Biochemist: The target is a DinB family protein from Actinomycetota.

Target sequence: MRTDPPSCGAEQLQLTSFLDYQRETLLRKAEGLTDEQLAQPLPPSTLTLGGLLNHLAYVEDTWFRVRFAGLSDDPLWGAVDWAADPDFDFRTAGDVPGDELRRRYAEACARSRQVVARTDTLDQRSAQARANGRYFDLRWVLLHMIEETARHAGHADLLREAVDGTVGD

Starting nanobody: EVQLVESGGGLVQPGGSLTLSCAASGSGAVIRYAAWYRQAPGKKRELVAGIYASGFTFYMDSVKGRFTISRDNAKNSVYLQMNSLRAEDTAVYYCAAYVASNKVYSTYWGQGTLVTVSS

Predicted complex (target, then binder):
């Protein structure tokens, strides 16, 4: 169920609510589609709804669990040589059943929520630094993930419309 | 019509080995992605290892280095070689495969095969 974020209240509740809104929006855009429909691109782009689910599952685990919390990689993503295959997540989505793609994303989101629930404050600093050597806090991760998920939800809007004519946010 | 046929389970001593197999039957069936899962008594079913059509493999940390997933495309089969077995590996093991047959893509599950590691 997609719930409108509160317009007033604690910062953490607002940030997590906005991220959850975008997470649910993405799932709704992939809802009810066959595996073939999830694999349908919108030329000239090669993006697909299945690819977005797979990609965002990786992004959720990477930012919350690995970089922020310092936990071990998801074994799938940890096995990938990203330098040699930077598009692994998008490229391989068509080889994976749609229900598995949905499961990967939903479970990645659930694990991310557990990281947030165990964190005392938005100011808690990440376990890992970014490539530029600077650490970041949970507030930054939530803002970044809202940004990333919303941009891809916009891609999903166009992809879903191309698949079956469904429109709307 | 596609069926997955599992075999290879059984009773084994700690430190022993078993090979599980999972074969897709049916005209034109092609395994695109496959994974082994296991379910120990009183626990949730958990992923063990996966393999893509390309041969790319990945393993859960609890089995990495001891288990090897592989495939034989000519036999349309997937295998799990389990070495250095421990009591905690005791579980019903399930094969799941994403199979293309006559241009139809579906996920199939085997019935499960019991592996018991006990002295």
């Amino acid at each position: 169920m997609r719930t409108d974020p509160p317009s007033c209240g604690a910062e953490q509740l607002q940030l997590t609510s906005f991220l959850d809104y975008q997470r649910e929006t993405l799932l709704r855009k992939a809802e009810g589609l066959t595996d073939e429909q999830l694999a349908q691109p919108l030329p000239p782009s090669t993006l697909t709804l299945g690819g977005l689910l797979n990609h965002l599952a990786y992004v959720e685990d990477t930012w919350f669990r690995v970089r922020f919390a310092g936990l071990s990689d998801d074994p799938l993503w940890g096995a990938v040589d990203w330098a040699a295959d930077p598009d692994f997540d998008f490229r391989t989505a068509g080889d994976v059943p749609g229900d598995e793609l949905r499961r990967r994303y939903a479970e990645a989101c659930a694990r991310s929520r557990q990281v947030v629930a165990r964190t005392d404050t938005l100011d808690q600093r990440s376990a890992q630094a970014r490539a530029n050597g600077r650490y970041f806090d949970l507030r930054w991760v939530l803002l970044h993930m809202i940004e990333e998920t919303a941009r891809h939800a916009g891609h999903a809007d166009l992809l879903r419309e191309a698949v079956d004519g469904t429109v709307g946010d | 019509e596609v069926q997955l046929v599992e075999s290879g389970g059984g009773l084994v001593q700690p430190g022993g080995s078993l090979t599980l197999s999972c074969a897709a039957s049916g005209s034109g069936a092609v395994i695109r992605y496959a994974a082994w899962y296991r379910q120990a008594p009183g626990k949730k079913r958990e992923l063990v290892a996966g393999i893509y059509a390309s041969g790319f493999t990945f393993y859960m940390d609890s089995v990495k280095g001891r288990f090897t997933i592989s495939r034989d495309n000519a036999k349309n089969s997937v295998y799990l070689q389990m070495n250095s077995l421990r009591a905690e590996d005791t579980a019903v093991y399930y094969c799941a495969a994403y199979v293309a047959s006559n241009k139809v893509y579906s996920t199939y599950w085997g019935q499960g095969t019991l592996v018991t590691v006990s002295s």

Structural biologist: All the structures and binding effects we discuss are computed predictions rather than measurements.

Biochemist: What does Y33->R + Y52->N + Y105->R do to the nanobody?

Structural biologist: It ranks worse than the start, which remains the incumbent. Binder Y52, in CDR2, lies against target F88, T92, D95 and V96 and hydrogen-bonds to target R104. Asparagine probably cannot fill that space, but the design has no reliable pose, and the two arginines may contribute.

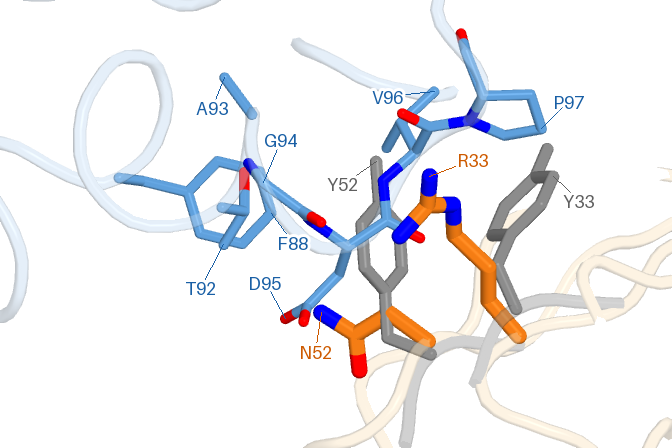
Y52->N and Y33->R, laid onto the earlier pose near target F88, T92 and D95, with old side chains gray, new ones orange and target residues blue. Each close-up shows one of several predicted models, with close polar atoms joined by dashes; the text goes by what most predictions agree on, which may be fewer bonds.

Biochemist: And F56->P + F58->S + Y98->F?

Structural biologist: Predicted affinity falls. In the incumbent's CDR2, F56 covers target L76, A79, V80 and F88, while F58 meets target P75 and L76. Removing both rings plausibly uncovers this hydrophobic patch, although the new placement is uncertain.

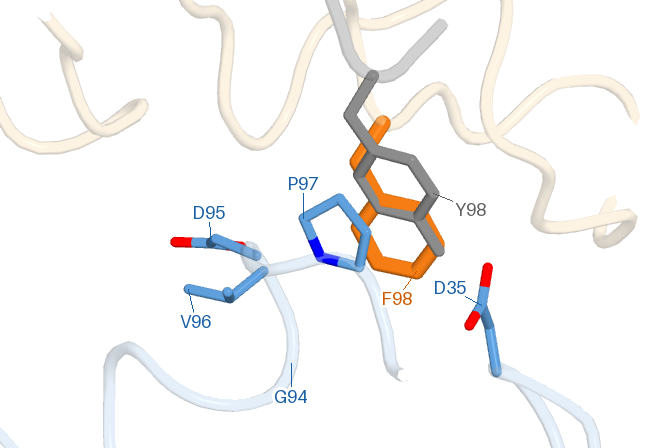
Y98->F beside target D35, D95, V96 and P97.

Biochemist: How about Y33->R + F56->V + F58->M?

Structural biologist: This ranks worse. Valine and methionine keep those CDR2 positions hydrophobic but lack broad aromatic faces. With no dependable pose, their effect cannot be separated from the arginine's in CDR1.

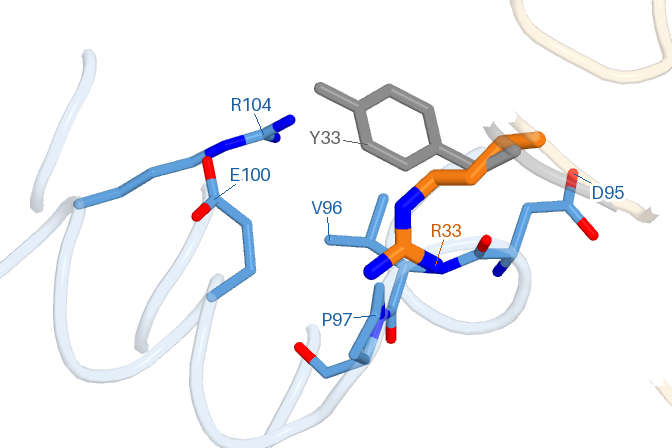
Y33->R, overlaid on the earlier pose near target D95, P97, E100 and R104.

Biochemist: What about T57->A alone?

Structural biologist: It ranks better and becomes the incumbent. This CDR2 residue only grazes target A79 before and after, so the contacts don't explain the gain.

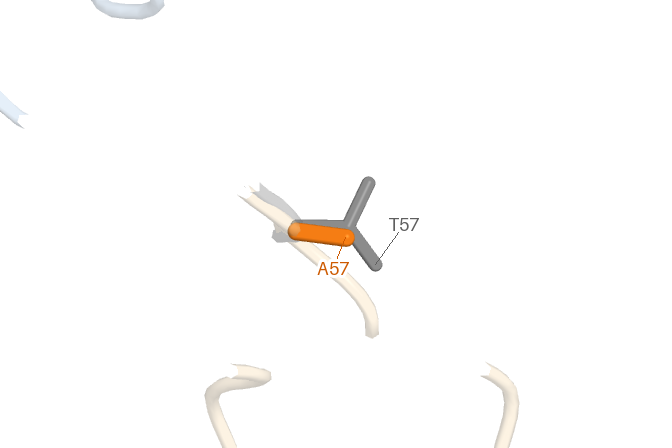
T57->A, with no target residue close enough to draw.

Biochemist: What comes of F56->P + Y98->F + V99->T?

Structural biologist: The modelled interaction gets much weaker, and no clear pose emerges. Binder V99 has no stable contact to lose, but the other mutations remove the ring at 56 and the hydroxyl of Y98, a CDR3 residue that hydrogen-bonds to target D35.

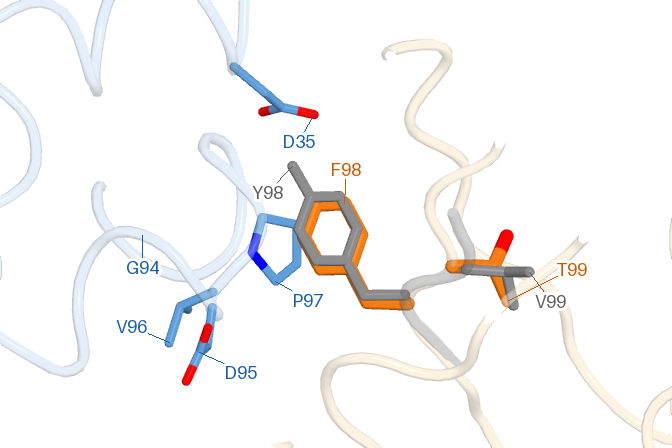
Y98->F and V99->T, with target D35 and G94 through P97.

Biochemist: And R32->T + Y98->F + Y105->R?

Structural biologist: Predicted affinity rises, and all three carry forward. In CDR1, position 32 trades a salt bridge with target D95 for packing and a hydrogen bond to its backbone. Binder F98 loses the hydrogen bond but still rests on target D35, D95, V96 and P97. In CDR3, where Y105 only brushed target E36, R105 lies against that acidic residue and hydrogen-bonds to the backbone of target G94. Binder Y33 also settles onto target V96 and P97. The fit looks closer, though no single mutation can take the credit.

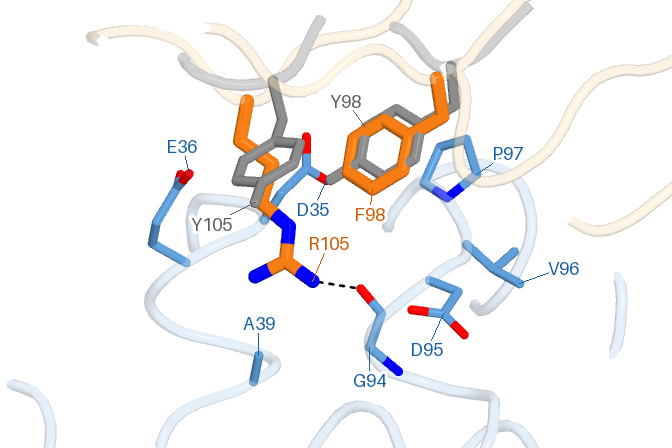
Y98->F and Y105->R near target D35, E36, G94 and P97.

Biochemist: How does T32->R + Y33->W + F56->P fare?

Structural biologist: It ranks far worse. Two CDR1 residues already fitted against target D95 through P97 grow bulkier while CDR2 loses a ring. Either could hurt, but the binder can't be placed reliably.

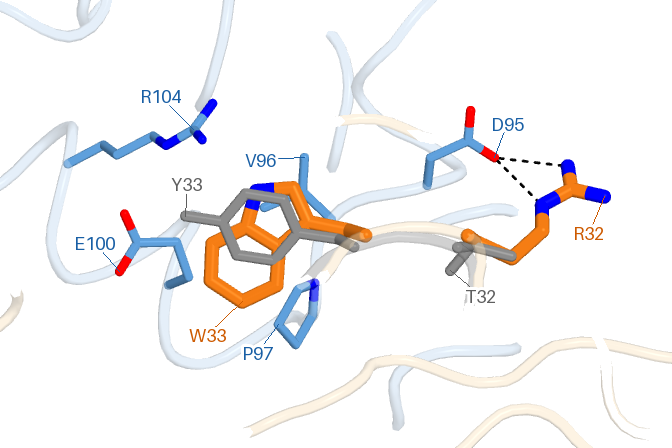
Y33->W and T32->R beside target D95, V96, P97 and E100.

Biochemist: What about S106->N?

Structural biologist: Predicted affinity is essentially unchanged, so the incumbent stays. Both small polar side chains merely skim target D35 from CDR3.

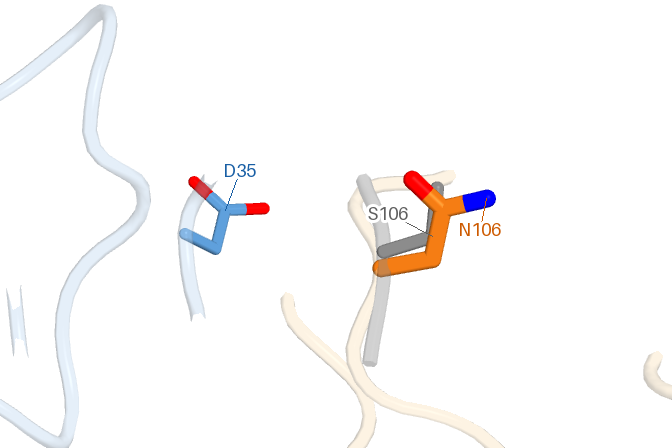
S106->N next to target D35.

Biochemist: And F98->V + R105->K + T107->Y?

Structural biologist: That is expected to reduce affinity sharply. Within CDR3, valine offers less surface to target D95 through P97, lysine has fewer hydrogen-bond donors than arginine, and tyrosine adds bulk near target P97. Without a trustworthy pose, these remain possibilities.

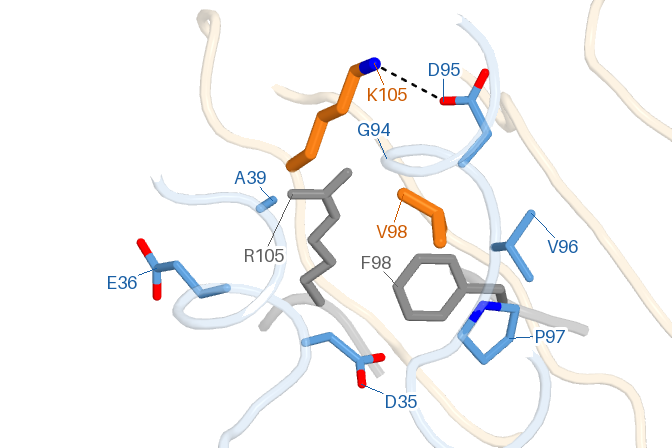
F98->V and R105->K near target D35, E36 and G94 through P97.

Biochemist: What happens with V30->I + F56->P + V104->T?

Structural biologist: It ranks far worse, with its placement unresolved. Neither binder valine touches the target consistently in the incumbent, so suspicion falls on proline, which removes the ring at 56 and constrains the backbone.

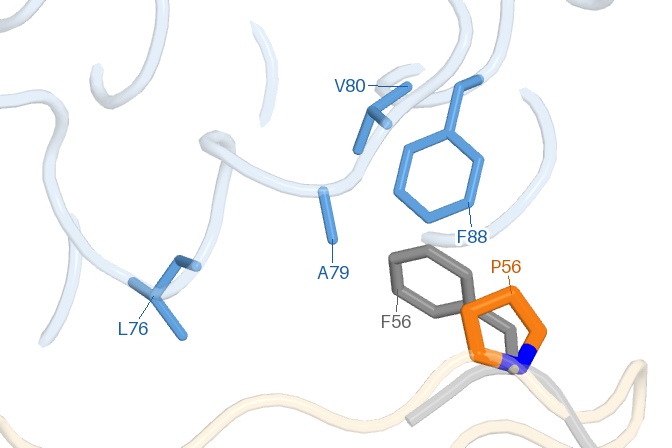
F56->P beside target L76, A79, V80 and F88.

Biochemist: How about G28->T + Y59->S + S106->K?

Structural biologist: The modelled interaction gets much stronger, making this the incumbent. Yet binder T28 in CDR1 and K106 in CDR3 make no lasting contact, and position 59 in CDR2 still only grazes target P75. Elsewhere, binder R105 gains target A39, framework D61 replaces M60 against target P75, and binder F56 leaves target L76. The benefit may be indirect, through loop shape; the mutated residues' contacts don't account for it.

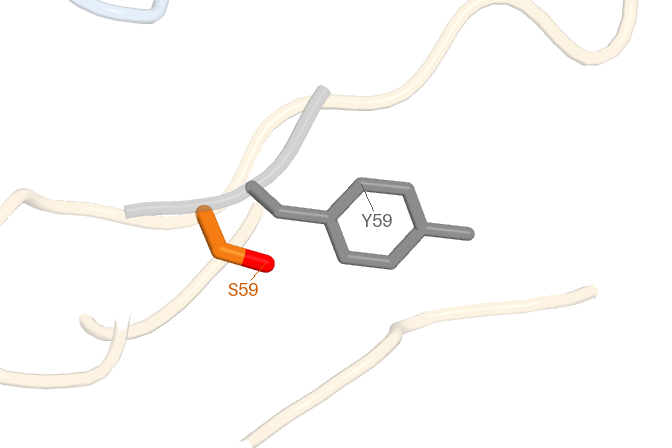
Y59->S, with no target residue near enough to show.

Biochemist: And Y33->W + F56->P + A100->R?

Structural biologist: Predicted affinity falls. Binder W33 adds contact with target E100, binder R100 in CDR3 forms a salt bridge with target D95, and binder D61 exchanges target P75 for a salt bridge with target R111. But binder P56 retains only target F88, losing A79 and V80. The new charge pairs apparently don't compensate for the lost packing.

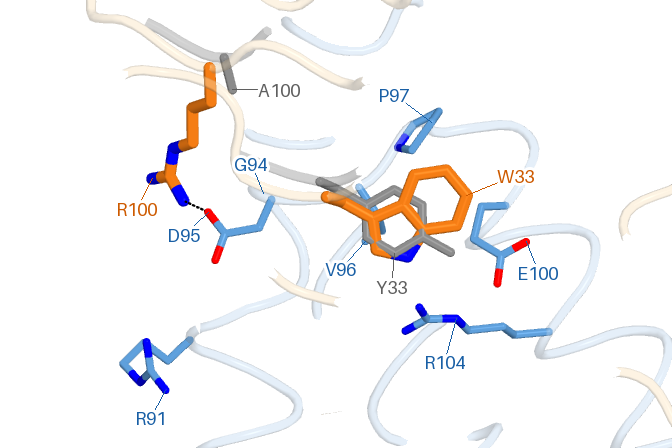
Y33->W and A100->R near target G94, D95, P97 and E100.

Biochemist: What does T32->R + Y33->W + F58->S do?

Structural biologist: It ranks about level, and the incumbent stands. Binder R32 swaps the backbone hydrogen bond for a salt bridge with target D95, and W33 reaches target E100. Binder S58 still contacts target P75 and L76, suggesting that this ring is dispensable, at least in this combination.

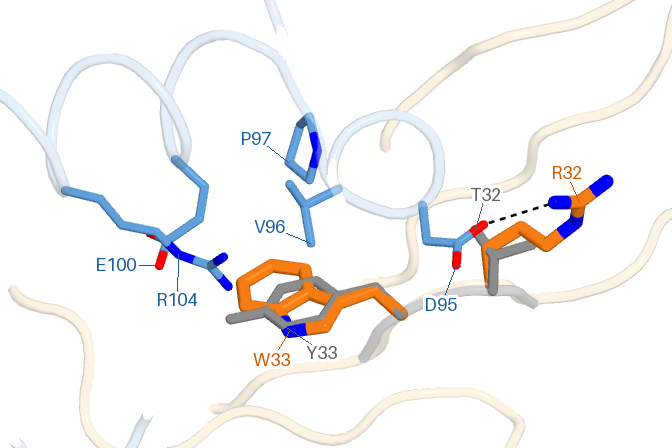
Y33->W and T32->R, with target D95, P97, E100 and R104.

Biochemist: What about Y33->W + F56->P + S59->Y?

Structural biologist: Predicted affinity falls steeply. The binder shifts: P56 moves to target P75 and L76, position 33 exchanges target V96 for E100, and Y59 has no steady partner. Even the unmutated binder Y52 loses target F88, T92 and D95, so F56 may help hold it in place.

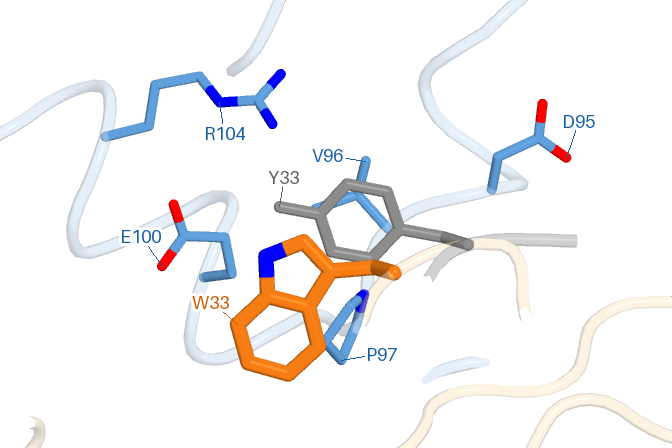
Y33->W near target V96, P97 and E100.

Biochemist: And T32->R + A34->M + T107->Y?

Structural biologist: This ranks far worse, and no convincing pose results. Binder A34 has no regular target contact, and T107 only brushes target P97. Larger residues there might disturb the nanobody's own packing, but the contacts leave the cause open.

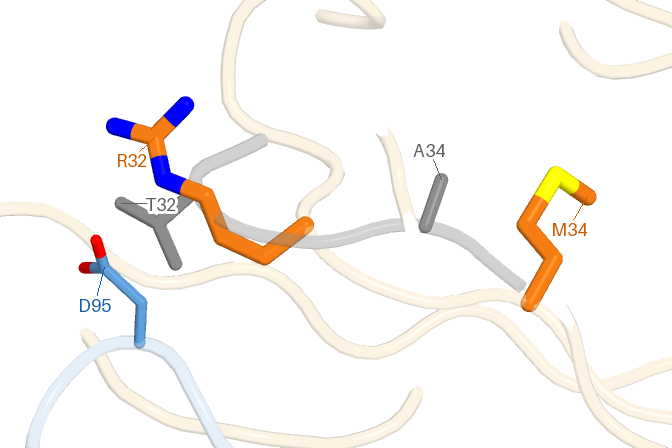
T32->R and A34->M, with target D95.

Biochemist: How does F58->Y + S59->G + R105->N fare?

Structural biologist: The modelled interaction gets far weaker. Binder R105 spans target D35, E36 and A39 and bonds to the G94 backbone, whereas the shorter asparagine scarcely reaches G94. The pose changes, with binder Y58 hydrogen-bonding to target E100 and R103, G59 out of contact, and binder Y52 leaving target F88, T92 and D95. The new polar contacts seem a poor exchange.

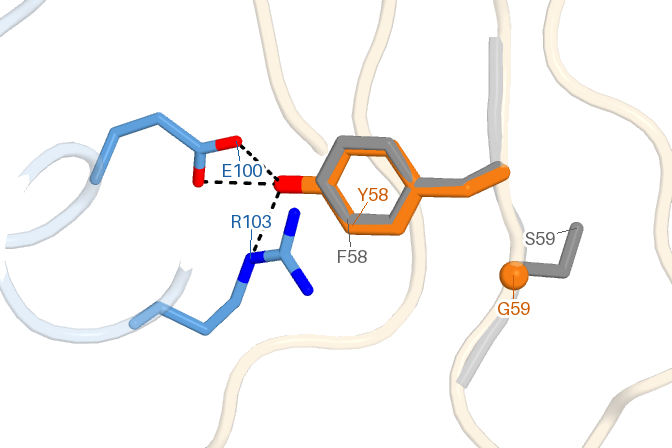
F58->Y and S59->G near target E100 and R103, with the old binder laid onto the new pose.

Biochemist: What about F58->W + F98->Y + R105->K?

Structural biologist: It is expected to reduce affinity greatly. Binder Y98 and K105 preserve their packing, but the hydrogen bonds to target E36 and G94 disappear. Binder W58 moves to target R103 in a shifted pose that again displaces binder Y52. Perhaps a larger ring fits poorly beside target P75 and L76.

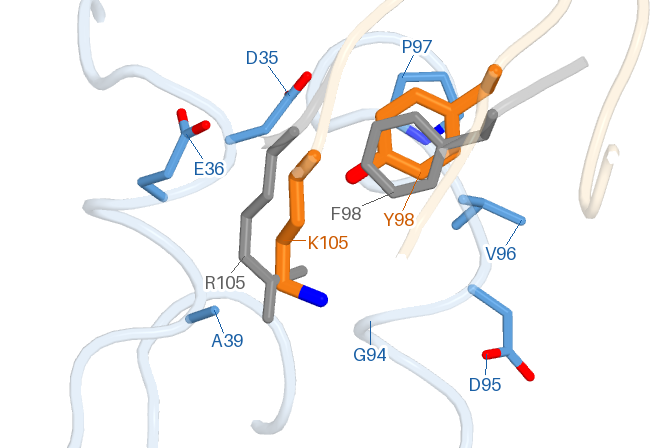
F98->Y and R105->K beside target D35, E36, A39 and G94.

Biochemist: And F56->P + A57->P + F58->S?

Structural biologist: It ranks far worse. The binder moves, P56 loses target V80, and binder P57 and S58 make only glancing contact around target L76. Binder D61 also leaves target P75. Consecutive prolines may distort a CDR2 already stripped of two rings.

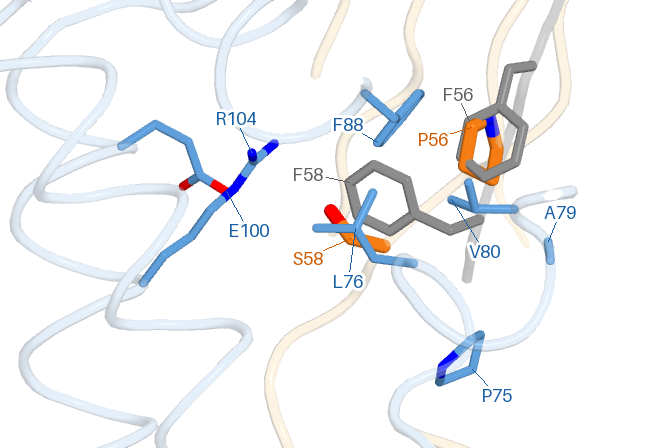
F56->P and F58->S near target P75, L76, A79, V80 and F88.

Biochemist: Which design is best overall?

Structural biologist: The one carrying G28->T + R32->T + T57->A + Y59->S + Y98->F + Y105->R + S106->K. It ranks far better than the start, with a confidently predicted interface.

Final sequence: EVQLVESGGGLVQPGGSLTLSCAASGSTAVITYAAWYRQAPGKKRELVAGIYASGFAFSMDSVKGRFTISRDNAKNSVYLQMNSLRAEDTAVYYCAAFVASNKVRKTYWGQGTLVTVSS

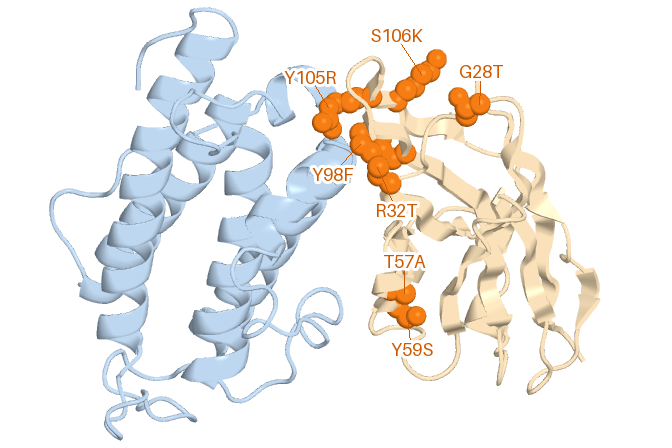
The final complex, with the target pale blue, the binder pale orange and side chains that differ from the start as orange spheres.

Biochemist: So what does this target want from a binder?

Structural biologist: The predictions favor aromatic packing: binder Y52 on target F88, T92, D95 and V96; binder F56 on target A79, V80 and F88; and binder F98 and Y33 around target V96 and P97. Alongside these, they favor hydrogen bonds to the target backbone, from a compact threonine at binder position 32 and a long arginine at 105. Alanine at 57 helps, as does the combination of T28, S59 and K106, despite little direct contact.

They disfavor replacing binder F56, which accompanies a worse ranking every time, though always with other mutations. With the same caveat, avoid shrinking 52 or 98 to nonaromatic residues, substituting lysine or asparagine at 105, or enlarging 58 or 107. Above all, the predictions favor preserving the packing around target F88 over adding salt bridges or hydrogen bonds at its expense.